# Fitting an antibody to an acidic sheet

An exposed β-sheet is an awkward surface to grip. This one mixes acidic side chains, which are costly to pull out of water, with valines, glycines and a tryptophan that invite nonpolar cover. It belongs to a DUF1876 domain-containing protein from Mycobacterium, and the binder was an antibody Fv.

Target sequence: MTTIPDNIAPVHAPPDAIEVHDWVPRGEGLAVRVFDGTVREAAGFTIQVGGVQHENGTCRRWVGIEAAGRTVGATMEPESIRQLSAALSAAADEIEARR

Starting antibody: VH: QVQLVESGGGVVQPGRSLRLSCAASGFISIFSNIHWVRQAPGKGLEWVAVIYLFHGLTYYADSVKGRFTISRDNSKNTLYLQMNSLRAEDTAVYYCARDGRTRTGRRIGLDIWGQGTMVTVSS VL: DIQMTQSPSTLSASVGDRVTITCRASQSVSNYLAWYQQKPGKAPKLLIYKASSLQSGVPLRFSGSGSGTEFTLTISSLQPDDFATYYCQQFSSGRTFGQGTKVEIK

A model of the two together, with the target as the first chain:
Amino acid sequence: MTTIPDNIAPVHAPPDAIEVHDWVPRGEGLAVRVFDGTVREAAGFTIQVGGVQHENGTCRRWVGIEAAGRTVGATMEPESIRQLSAALSAAADEIEARR
Amino acid sequence: QVQLVESGGGVVQPGRSLRLSCAASGFISIFSNIHWVRQAPGKGLEWVAVIYLFHGLTYYADSVKGRFTISRDNSKNTLYLQMNSLRAEDTAVYYCARDGRTRTGRRIGLDIWGQGTMVTVSS
Amino acid sequence: DIQMTQSPSTLSASVGDRVTITCRASQSVSNYLAWYQQKPGKAPKLLIYKASSLQSGVPLRFSGSGSGTEFTLTISSLQPDDFATYYCQQFSSGRTFGQGTKVEIK
């Protein structure tokens, strides 16, 4: 295990963070901390933004999706999320067309 | 509701290894964090480690760094605590516990605990 | 690095008494503080989260207050089920438990 940063300059929480967690040392790389973003619920699905913040302030964000007591999507990028959204809309349109 | 059950405790000699399991009955959200907390006989609670399930990150107390490792099965319903180079001061009941969230994503703290498993390290 | 100090370490009380337990942090933890109850041979049970929020299923006689560095857990009228050890825990930076307060029957 490499060094633990013990003099990290104050880093402001991400502006969209609902909660932040401990700084985790990562060997020779920058320390990171987990943060939790917004939670949305729709049609039995729970959709949550989550991410990591590096000690230089930069962030990466993903979406997780859960339904019926199962993880149905983890670490989804915006592109994948938009593709899923479009497919669901198209399926709904197909059903509505038969009414 | 979710229940956590620890197993794998026992009596071992100093310097040996032991692997604890934390099995969940029910769904553990990937946005939950799972902690290990220990309590030496007649003593208080001591935090040991956390895994942030969504991110796969682990973080350990200084007293166990380099000796203890959290891992999980591909099934995601069981976590393990691998304890190497055990010392007499590691003697404790070991609990796994969930760091819970409100429906709006606010932290609650350790809202679900297992019953614990006893680890005794003695000659 | 945040140290949590509980007081008192032990207290003797009678059923019906108002009991107050104090927890001090070595630096501000904002409201990231939880209180737990533990009975012998059992796992801890969450009572209060975020300093003052009552966990579901916890009797209304329990309450928490405080922010920053000083926090209190109050039991308004002690019941036989309340004889136990109580722990505070900060979760602002790291995870640190207080040393515990044992509430004994007088």

All structures and outcomes here came from computational predictions of the interface, not from measurements. Antibody residues carry H: or L: for the heavy or light chain and are numbered sequentially along each chain; unprefixed residues are the target's. Each variant was compared with the parent sequence, the best design up to that point.

## The heavy-chain loops across the sheet

The first variant had proline in place of H:Ile30, tyrosine in place of H:Phe31 and phenylalanine in place of H:Tyr52. It underperformed badly in silico and yielded no reliable binding geometry. In the parent sequence, the backbone of H:Ile30 in CDR-H1 hydrogen-bonded to Glu66, H:Phe31 lay over Gln48, Gly64 and Glu66, and H:Tyr52 in CDR-H2 hydrogen-bonded to Asp22. Proline lacks a backbone NH and phenylalanine a hydroxyl, so either bond could have been a casualty.

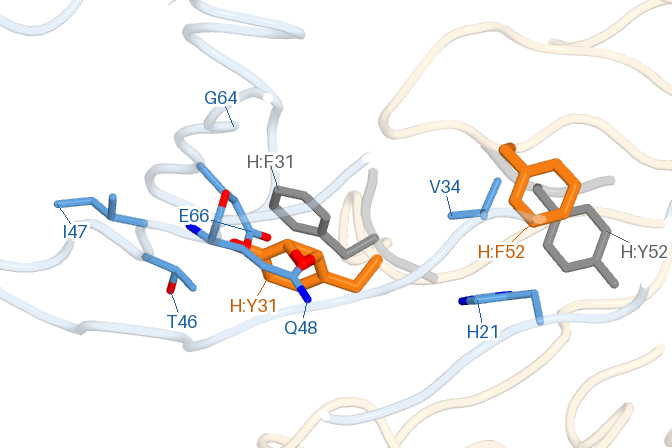
Tyrosine in place of H:Phe31 and phenylalanine in place of H:Tyr52 near target Gln48, Glu66, His21 and Val34, with old side chains gray, new ones orange and target residues blue. The close-ups each come from a single predicted structure, whose polar contacts are dashed; the text goes by what most predictions agree on, which may be fewer bonds.

With aspartate in place of H:Tyr52, phenylalanine in place of H:Arg103 and histidine in place of L:Gly94, predicted binding was weaker. The tyrosine had covered His21 and Val34, whereas aspartate only grazed Val34. The salt bridge from H:Arg103 to Glu41 vanished, as did the backbone hydrogen bond from L:Gly94 to Asp22. Trading a ring for a carboxylate near Asp22 was plausibly part of the cost.

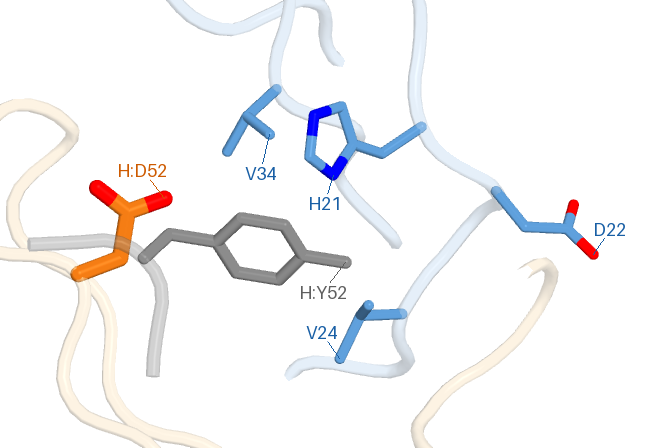
Aspartate in place of H:Tyr52, with target His21, Asp22, Val24 and Val34.

Next came tyrosine in place of H:Phe27, phenylalanine in place of H:Leu57 and glutamate in place of H:Arg106, which together underperformed in silico. H:Tyr27 added hydrogen bonds to Glu66 and Thr71, and H:Phe57 reached Val34 as well as Val32. But the glutamate lost arginine's hold on Ile18 and put negative charge beside Glu19, while H:His55 slipped off Gly51 and Val52. These losses apparently outweighed the gains.

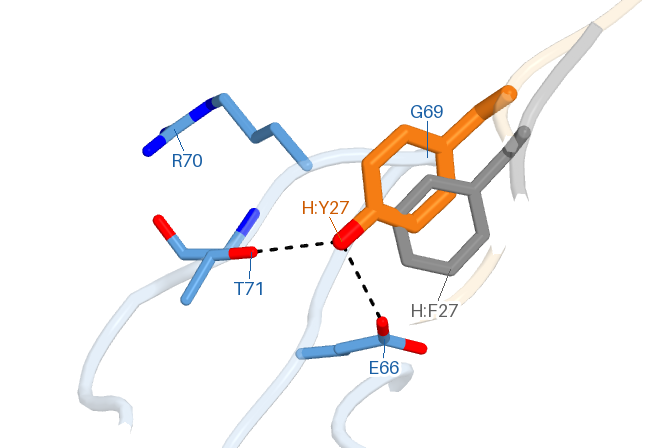
Tyrosine in place of H:Phe27, with target Glu66, Gly69, Arg70 and Thr71.

## CDR-H2 and the Trp62 patch

A variant with glutamine in place of H:Asn33, tyrosine in place of H:His55 and asparagine in place of H:Arg103 outperformed the parent sequence in silico and replaced it. H:Tyr55 kept histidine's contacts with Val34, Gly51 and Val52, including the hydrogen bond to the Gly51 backbone, and extended to Trp62. A larger ring on this nonpolar patch was a likely contributor, though it was not tested alone. H:Gln33 stayed marginal, and the gain came despite losing the Glu41 salt bridge.

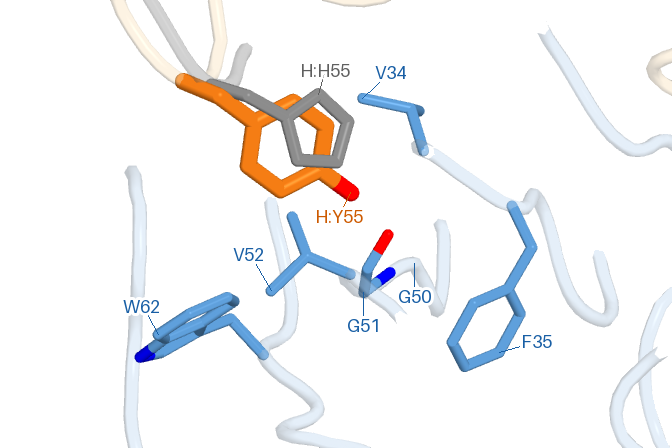
Tyrosine in place of H:His55, with target Val34, Gly51, Val52 and Trp62.

Predicted binding weakened with aspartate in place of H:Gln33, leucine in place of H:Phe54 and histidine in place of H:Tyr55. The restored histidine still reached Trp62 but missed the Gly51 backbone bond. Leucine kept Trp62 and Thr75 while giving up Val63 and Ala74, and position 33 still only brushed His21. The result fitted a preference for tyrosine at 55 without proving it.

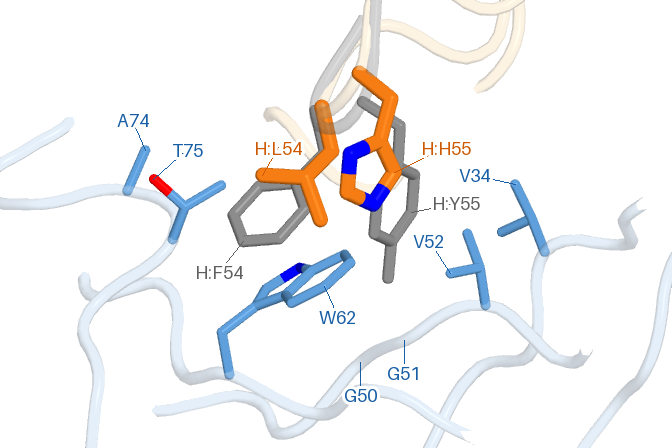
Histidine in place of H:Tyr55 and leucine in place of H:Phe54, with target Gly51, Trp62, Ala74 and Thr75.

## The Glu66 edge and the Asp22 loop

Tyrosine in place of H:Ile30, threonine in place of H:Phe31 and phenylalanine in place of H:Leu57 made predicted binding much weaker. No dependable complex emerged, so new contacts could not be read. Tyrosine may have been too bulky for isoleucine's place against Thr71, or threonine too small to cover Gln48 and Gly64.

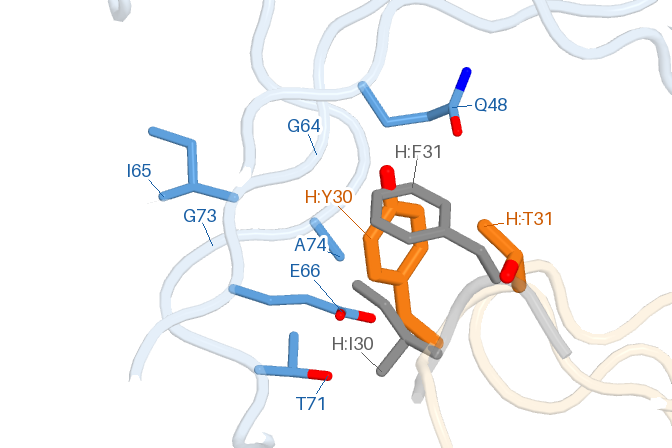
Tyrosine in place of H:Ile30 and threonine in place of H:Phe31, with target Gln48, Gly64, Glu66 and Thr71.

Methionine in place of L:Phe91 left predicted binding essentially unchanged and was not kept. Both side chains at this CDR-L3 position only skimmed Asp22, so little was at stake.

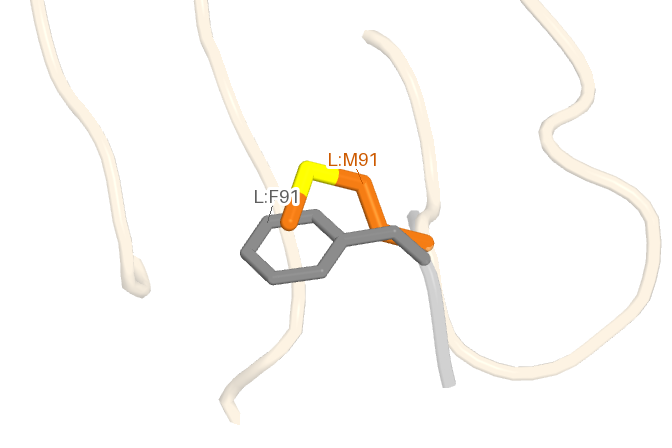
Methionine in place of L:Phe91, with no target residue close enough to be drawn.

The combination of tyrosine in place of H:Ile30, glutamate in place of H:Tyr52 and proline in place of L:Gly94 underperformed severely in silico. Again the pose was too uncertain to interpret. Glutamate would have brought an acid toward Asp22, and proline could not have donated a backbone hydrogen bond to it, but the tyrosine was also a suspect.

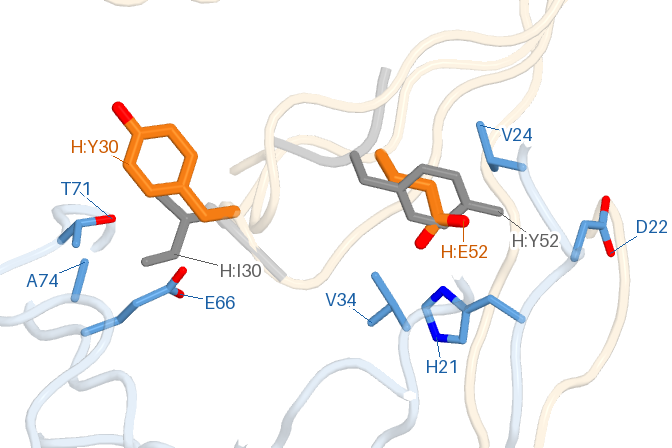
Tyrosine in place of H:Ile30 and glutamate in place of H:Tyr52, with target His21, Asp22, Glu66 and Thr71.

Asparagine in place of H:Tyr59, threonine in place of H:Gly105 and glycine in place of L:Ser92 gave stronger predicted binding, and this variant became the parent sequence. The changed residues did little to explain it: H:Asn59 kept Val24 but lost Pro25, and the other two hardly engaged the target. Elsewhere, H:Arg101 in CDR-H3 switched its hydrogen bond from His21 to Gln48, H:Arg106 lost its bond to Ile18 and settled against Asp36, and L:Arg95 lost its salt bridge to Asp22. The benefit may have been indirect.

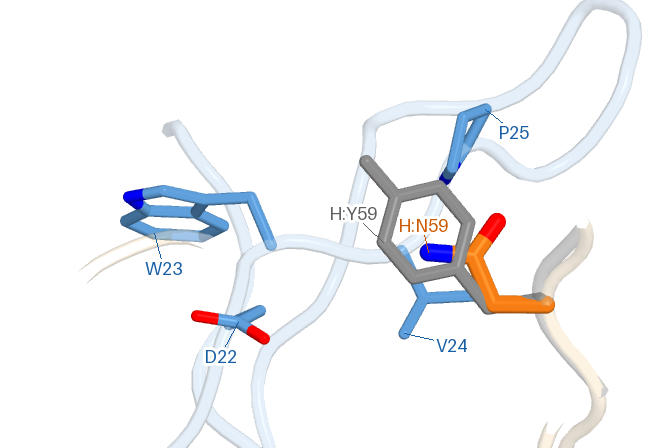
Asparagine in place of H:Tyr59, with target Asp22, Trp23, Val24 and Pro25.

## Around Gly64 and Ala74

On its own, leucine in place of H:Phe31 underperformed in silico. It retained Gln48 but no longer reached Gly64, and a restored salt bridge between L:Arg95 and Asp22 did not compensate. Glycine leaves the sheet's backbone exposed, and a flat ring probably covered it better than a branched side chain could.

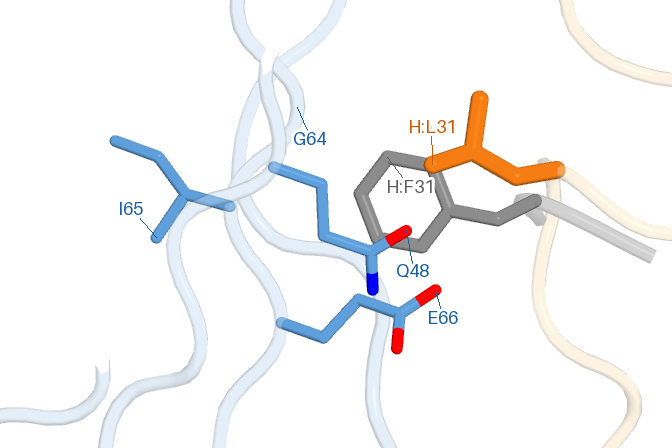
Leucine in place of H:Phe31, with target Gln48, Gly64 and Glu66.

Glutamine in place of H:Phe54, also a lone change, strengthened predicted binding and was carried forward. Phenylalanine had spread across Trp62, Val63, Gly64, Ala74 and Thr75. Glutamine concentrated on Ala74, hydrogen-bonding to its backbone, while H:Ile30 gained contact with Glu66 and Ala74 and H:Tyr55 with Thr75. Satisfying a backbone group, with the neighbors settling closer, seemed to be worth more than broad nonpolar cover.

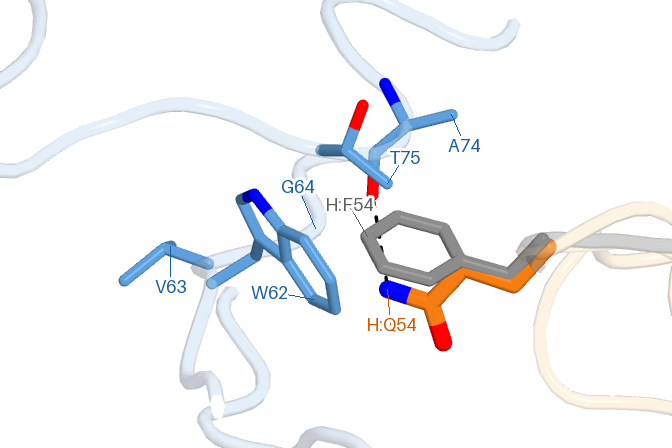
Glutamine in place of H:Phe54, with target Trp62, Gly64, Ala74 and Thr75.

With arginine in place of H:Phe31, isoleucine in place of H:Tyr52 and tyrosine in place of L:Gly94, predicted binding was far weaker. Arginine formed a salt bridge with Glu66 but left Gly64, isoleucine held Val34 but not His21, and L:Tyr94 lost the backbone bond to Asp22. H:Arg101 also released Gln48. The new charge pair evidently could not offset so much.

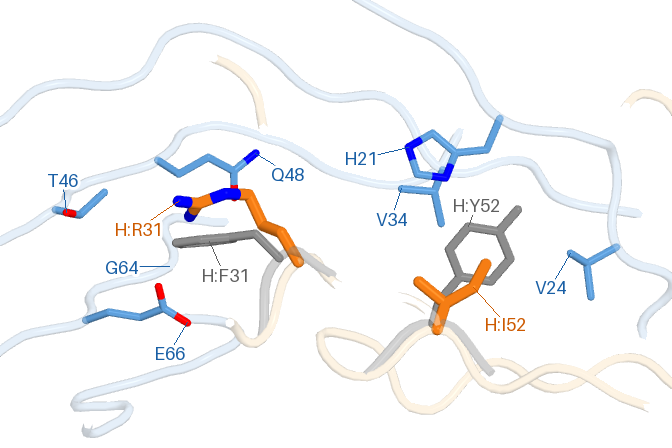
Arginine in place of H:Phe31 and isoleucine in place of H:Tyr52, with target His21, Val34, Gly64 and Glu66.

## CDR-H3, CDR-L3 and the acidic rim

Asparagine in place of H:Arg106 performed on a par with the parent sequence in silico and was not adopted. Arginine had rested against Glu19 and Asp36 and bonded to the Gly37 backbone. Asparagine instead hydrogen-bonded to Asp36 and, through its backbone, to Glu19. The even trade suggested that positive charge was optional here.

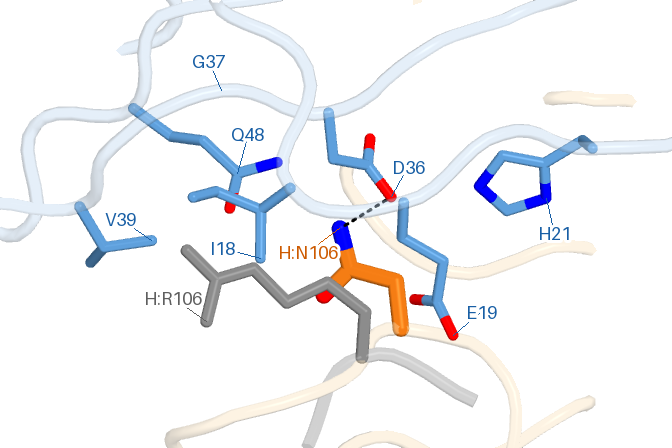
Asparagine in place of H:Arg106, with target Glu19, Asp36 and Gly37.

Arginine in place of L:Gly94 made no real difference to predicted binding, so glycine stayed. The backbone bond to Asp22 survived, unlike in the variants carrying histidine or tyrosine here, and the new charge formed no salt bridge.

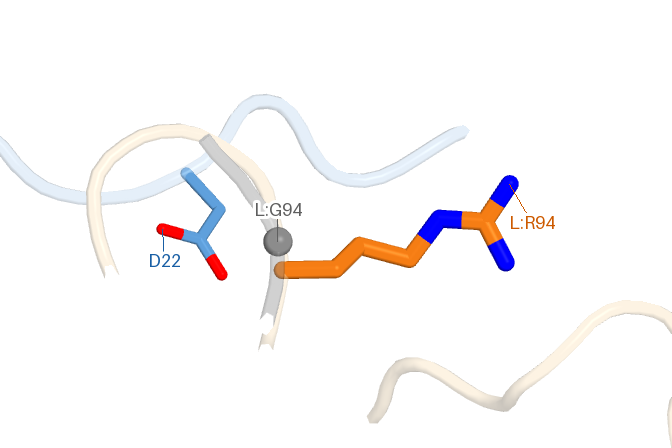
Arginine in place of L:Gly94, with target Asp22.

Predicted binding also held level with lysine in place of H:Asn103, and the change was dropped. Asparagine had scarcely met Glu41, and lysine found no stable partner. A nearby opposite charge did not guarantee a salt bridge.

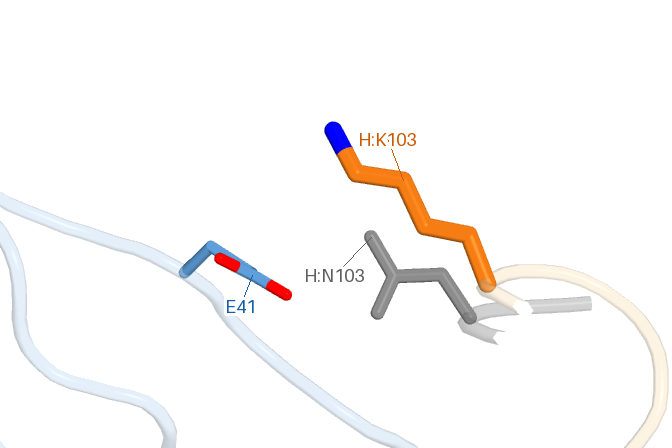
Lysine in place of H:Asn103, with target Glu41.

## The polar contacts at Gln48, Glu19 and Ala74

A variant carrying arginine in place of H:Ser29, glutamine in place of H:Ile30 and serine in place of H:Arg101 underperformed by a wide margin in silico. H:Arg29 turned serine's hydrogen bond with Glu66 into a salt bridge and also bonded to Gln48. However, H:Gln30 lost isoleucine's packing against Glu66 and Ala74, H:Ser101 no longer reached Gln48, and H:Gln54 let go of Ala74. The changes appeared to undo the arrangement gained with H:Gln54.

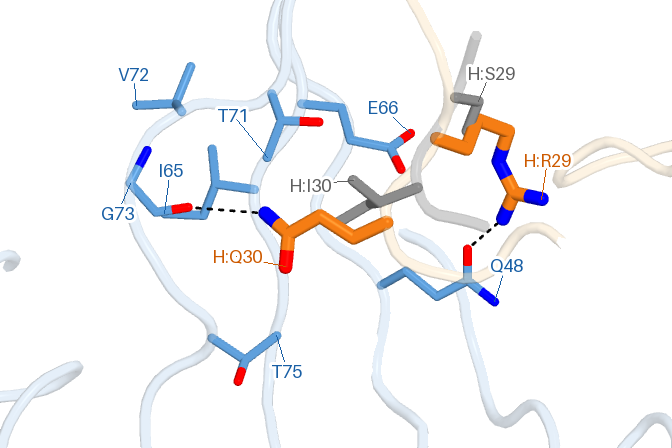
Glutamine in place of H:Ile30 and arginine in place of H:Ser29, with target Gln48, Glu66 and Thr71.

Histidine in place of H:Ser29, tyrosine in place of H:Leu57 and phenylalanine in place of L:Tyr32 weakened predicted binding. Histidine preserved the Glu66 hydrogen bond, and tyrosine added Arg26 and Val52 to leucine's contact with Val32. The visible loss was in CDR-L1, where removing the hydroxyl of L:Tyr32 broke its bond to Glu19, making that change the likeliest cause.

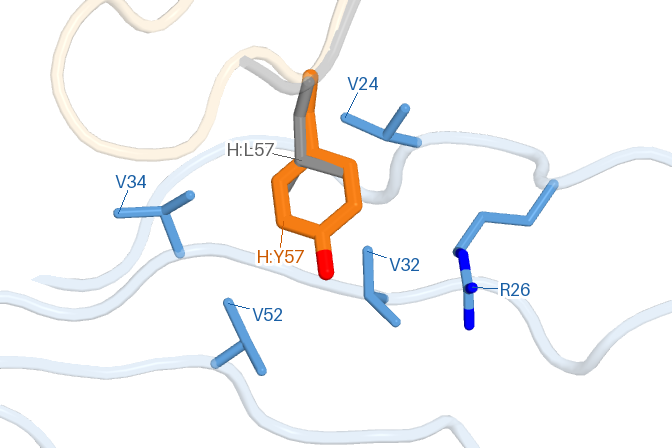
Tyrosine in place of H:Leu57, with target Arg26, Val32 and Val52.

Methionine in place of H:Gln54, aspartate in place of H:Arg101 and leucine in place of H:Ile108 underperformed in silico. Methionine lay against Trp62 and Thr75 without the Ala74 backbone bond, aspartate abandoned Gln48, and H:Leu108 only grazed Glu19 and His21. Either lost hydrogen bond could have contributed.

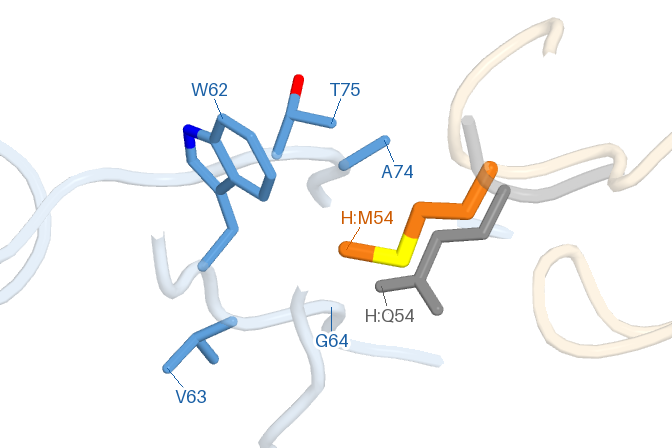
Methionine in place of H:Gln54, with target Trp62, Ala74 and Thr75.

## The interface as a whole

The best design was the variant that introduced H:Gln54, which also inherited H:Gln33, H:Tyr55, H:Asn59, H:Asn103, H:Thr105 and L:Gly92. It far outperformed the starting antibody in silico, with a confidently modelled interface.

Final antibody: VH: QVQLVESGGGVVQPGRSLRLSCAASGFISIFSQIHWVRQAPGKGLEWVAVIYLQYGLTNYADSVKGRFTISRDNSKNTLYLQMNSLRAEDTAVYYCARDGRTNTTRRIGLDIWGQGTMVTVSS VL: DIQMTQSPSTLSASVGDRVTITCRASQSVSNYLAWYQQKPGKAPKLLIYKASSLQSGVPLRFSGSGSGTEFTLTISSLQPDDFATYYCQQFGSGRTFGQGTKVEIK

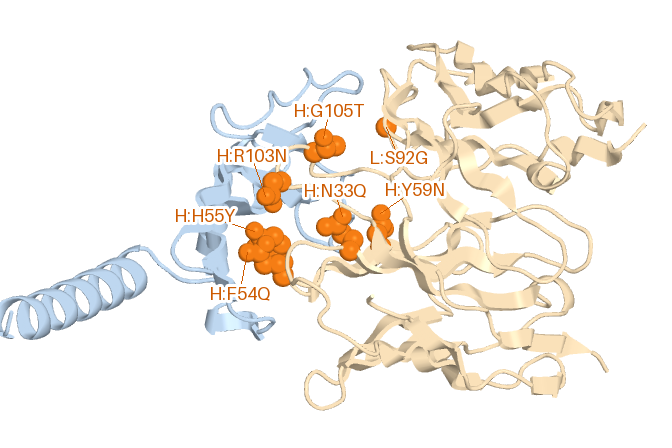
The whole final complex, with the target pale blue, the antibody pale orange and side chains that differ from the start as orange spheres.

The predictions favored shape-matched packing combined with well-placed hydrogen bonds. The clearest preferences, from single changes, were for a flat ring at H:31 over Gly64 and a glutamine at H:54 reaching the Ala74 backbone. Combined changes pointed, less firmly, to isoleucine at H:30 beside Thr71, tyrosine at H:52 over His21 and Val34, and tyrosine at H:55 between Gly51 and Trp62.

The favored design also held Glu66 through H:Ser29 and the H:30 backbone, Gln48 through H:Arg101, and Asp22 through the L:94 backbone. L:Tyr32, L:Lys50 and H:Arg107 surrounded Glu19. There was some freedom at H:103, H:106 and L:91.

Every variant that added an acid to the antibody fared worse in the predictions, as did those with proline at H:30 or L:94, or a larger ring at H:57, though none of these was tested alone. Extra positive charge brought no predicted gain either. Acidic as the site was, the predictions favored protecting the existing packing and backbone hydrogen bonds over adding salt bridges.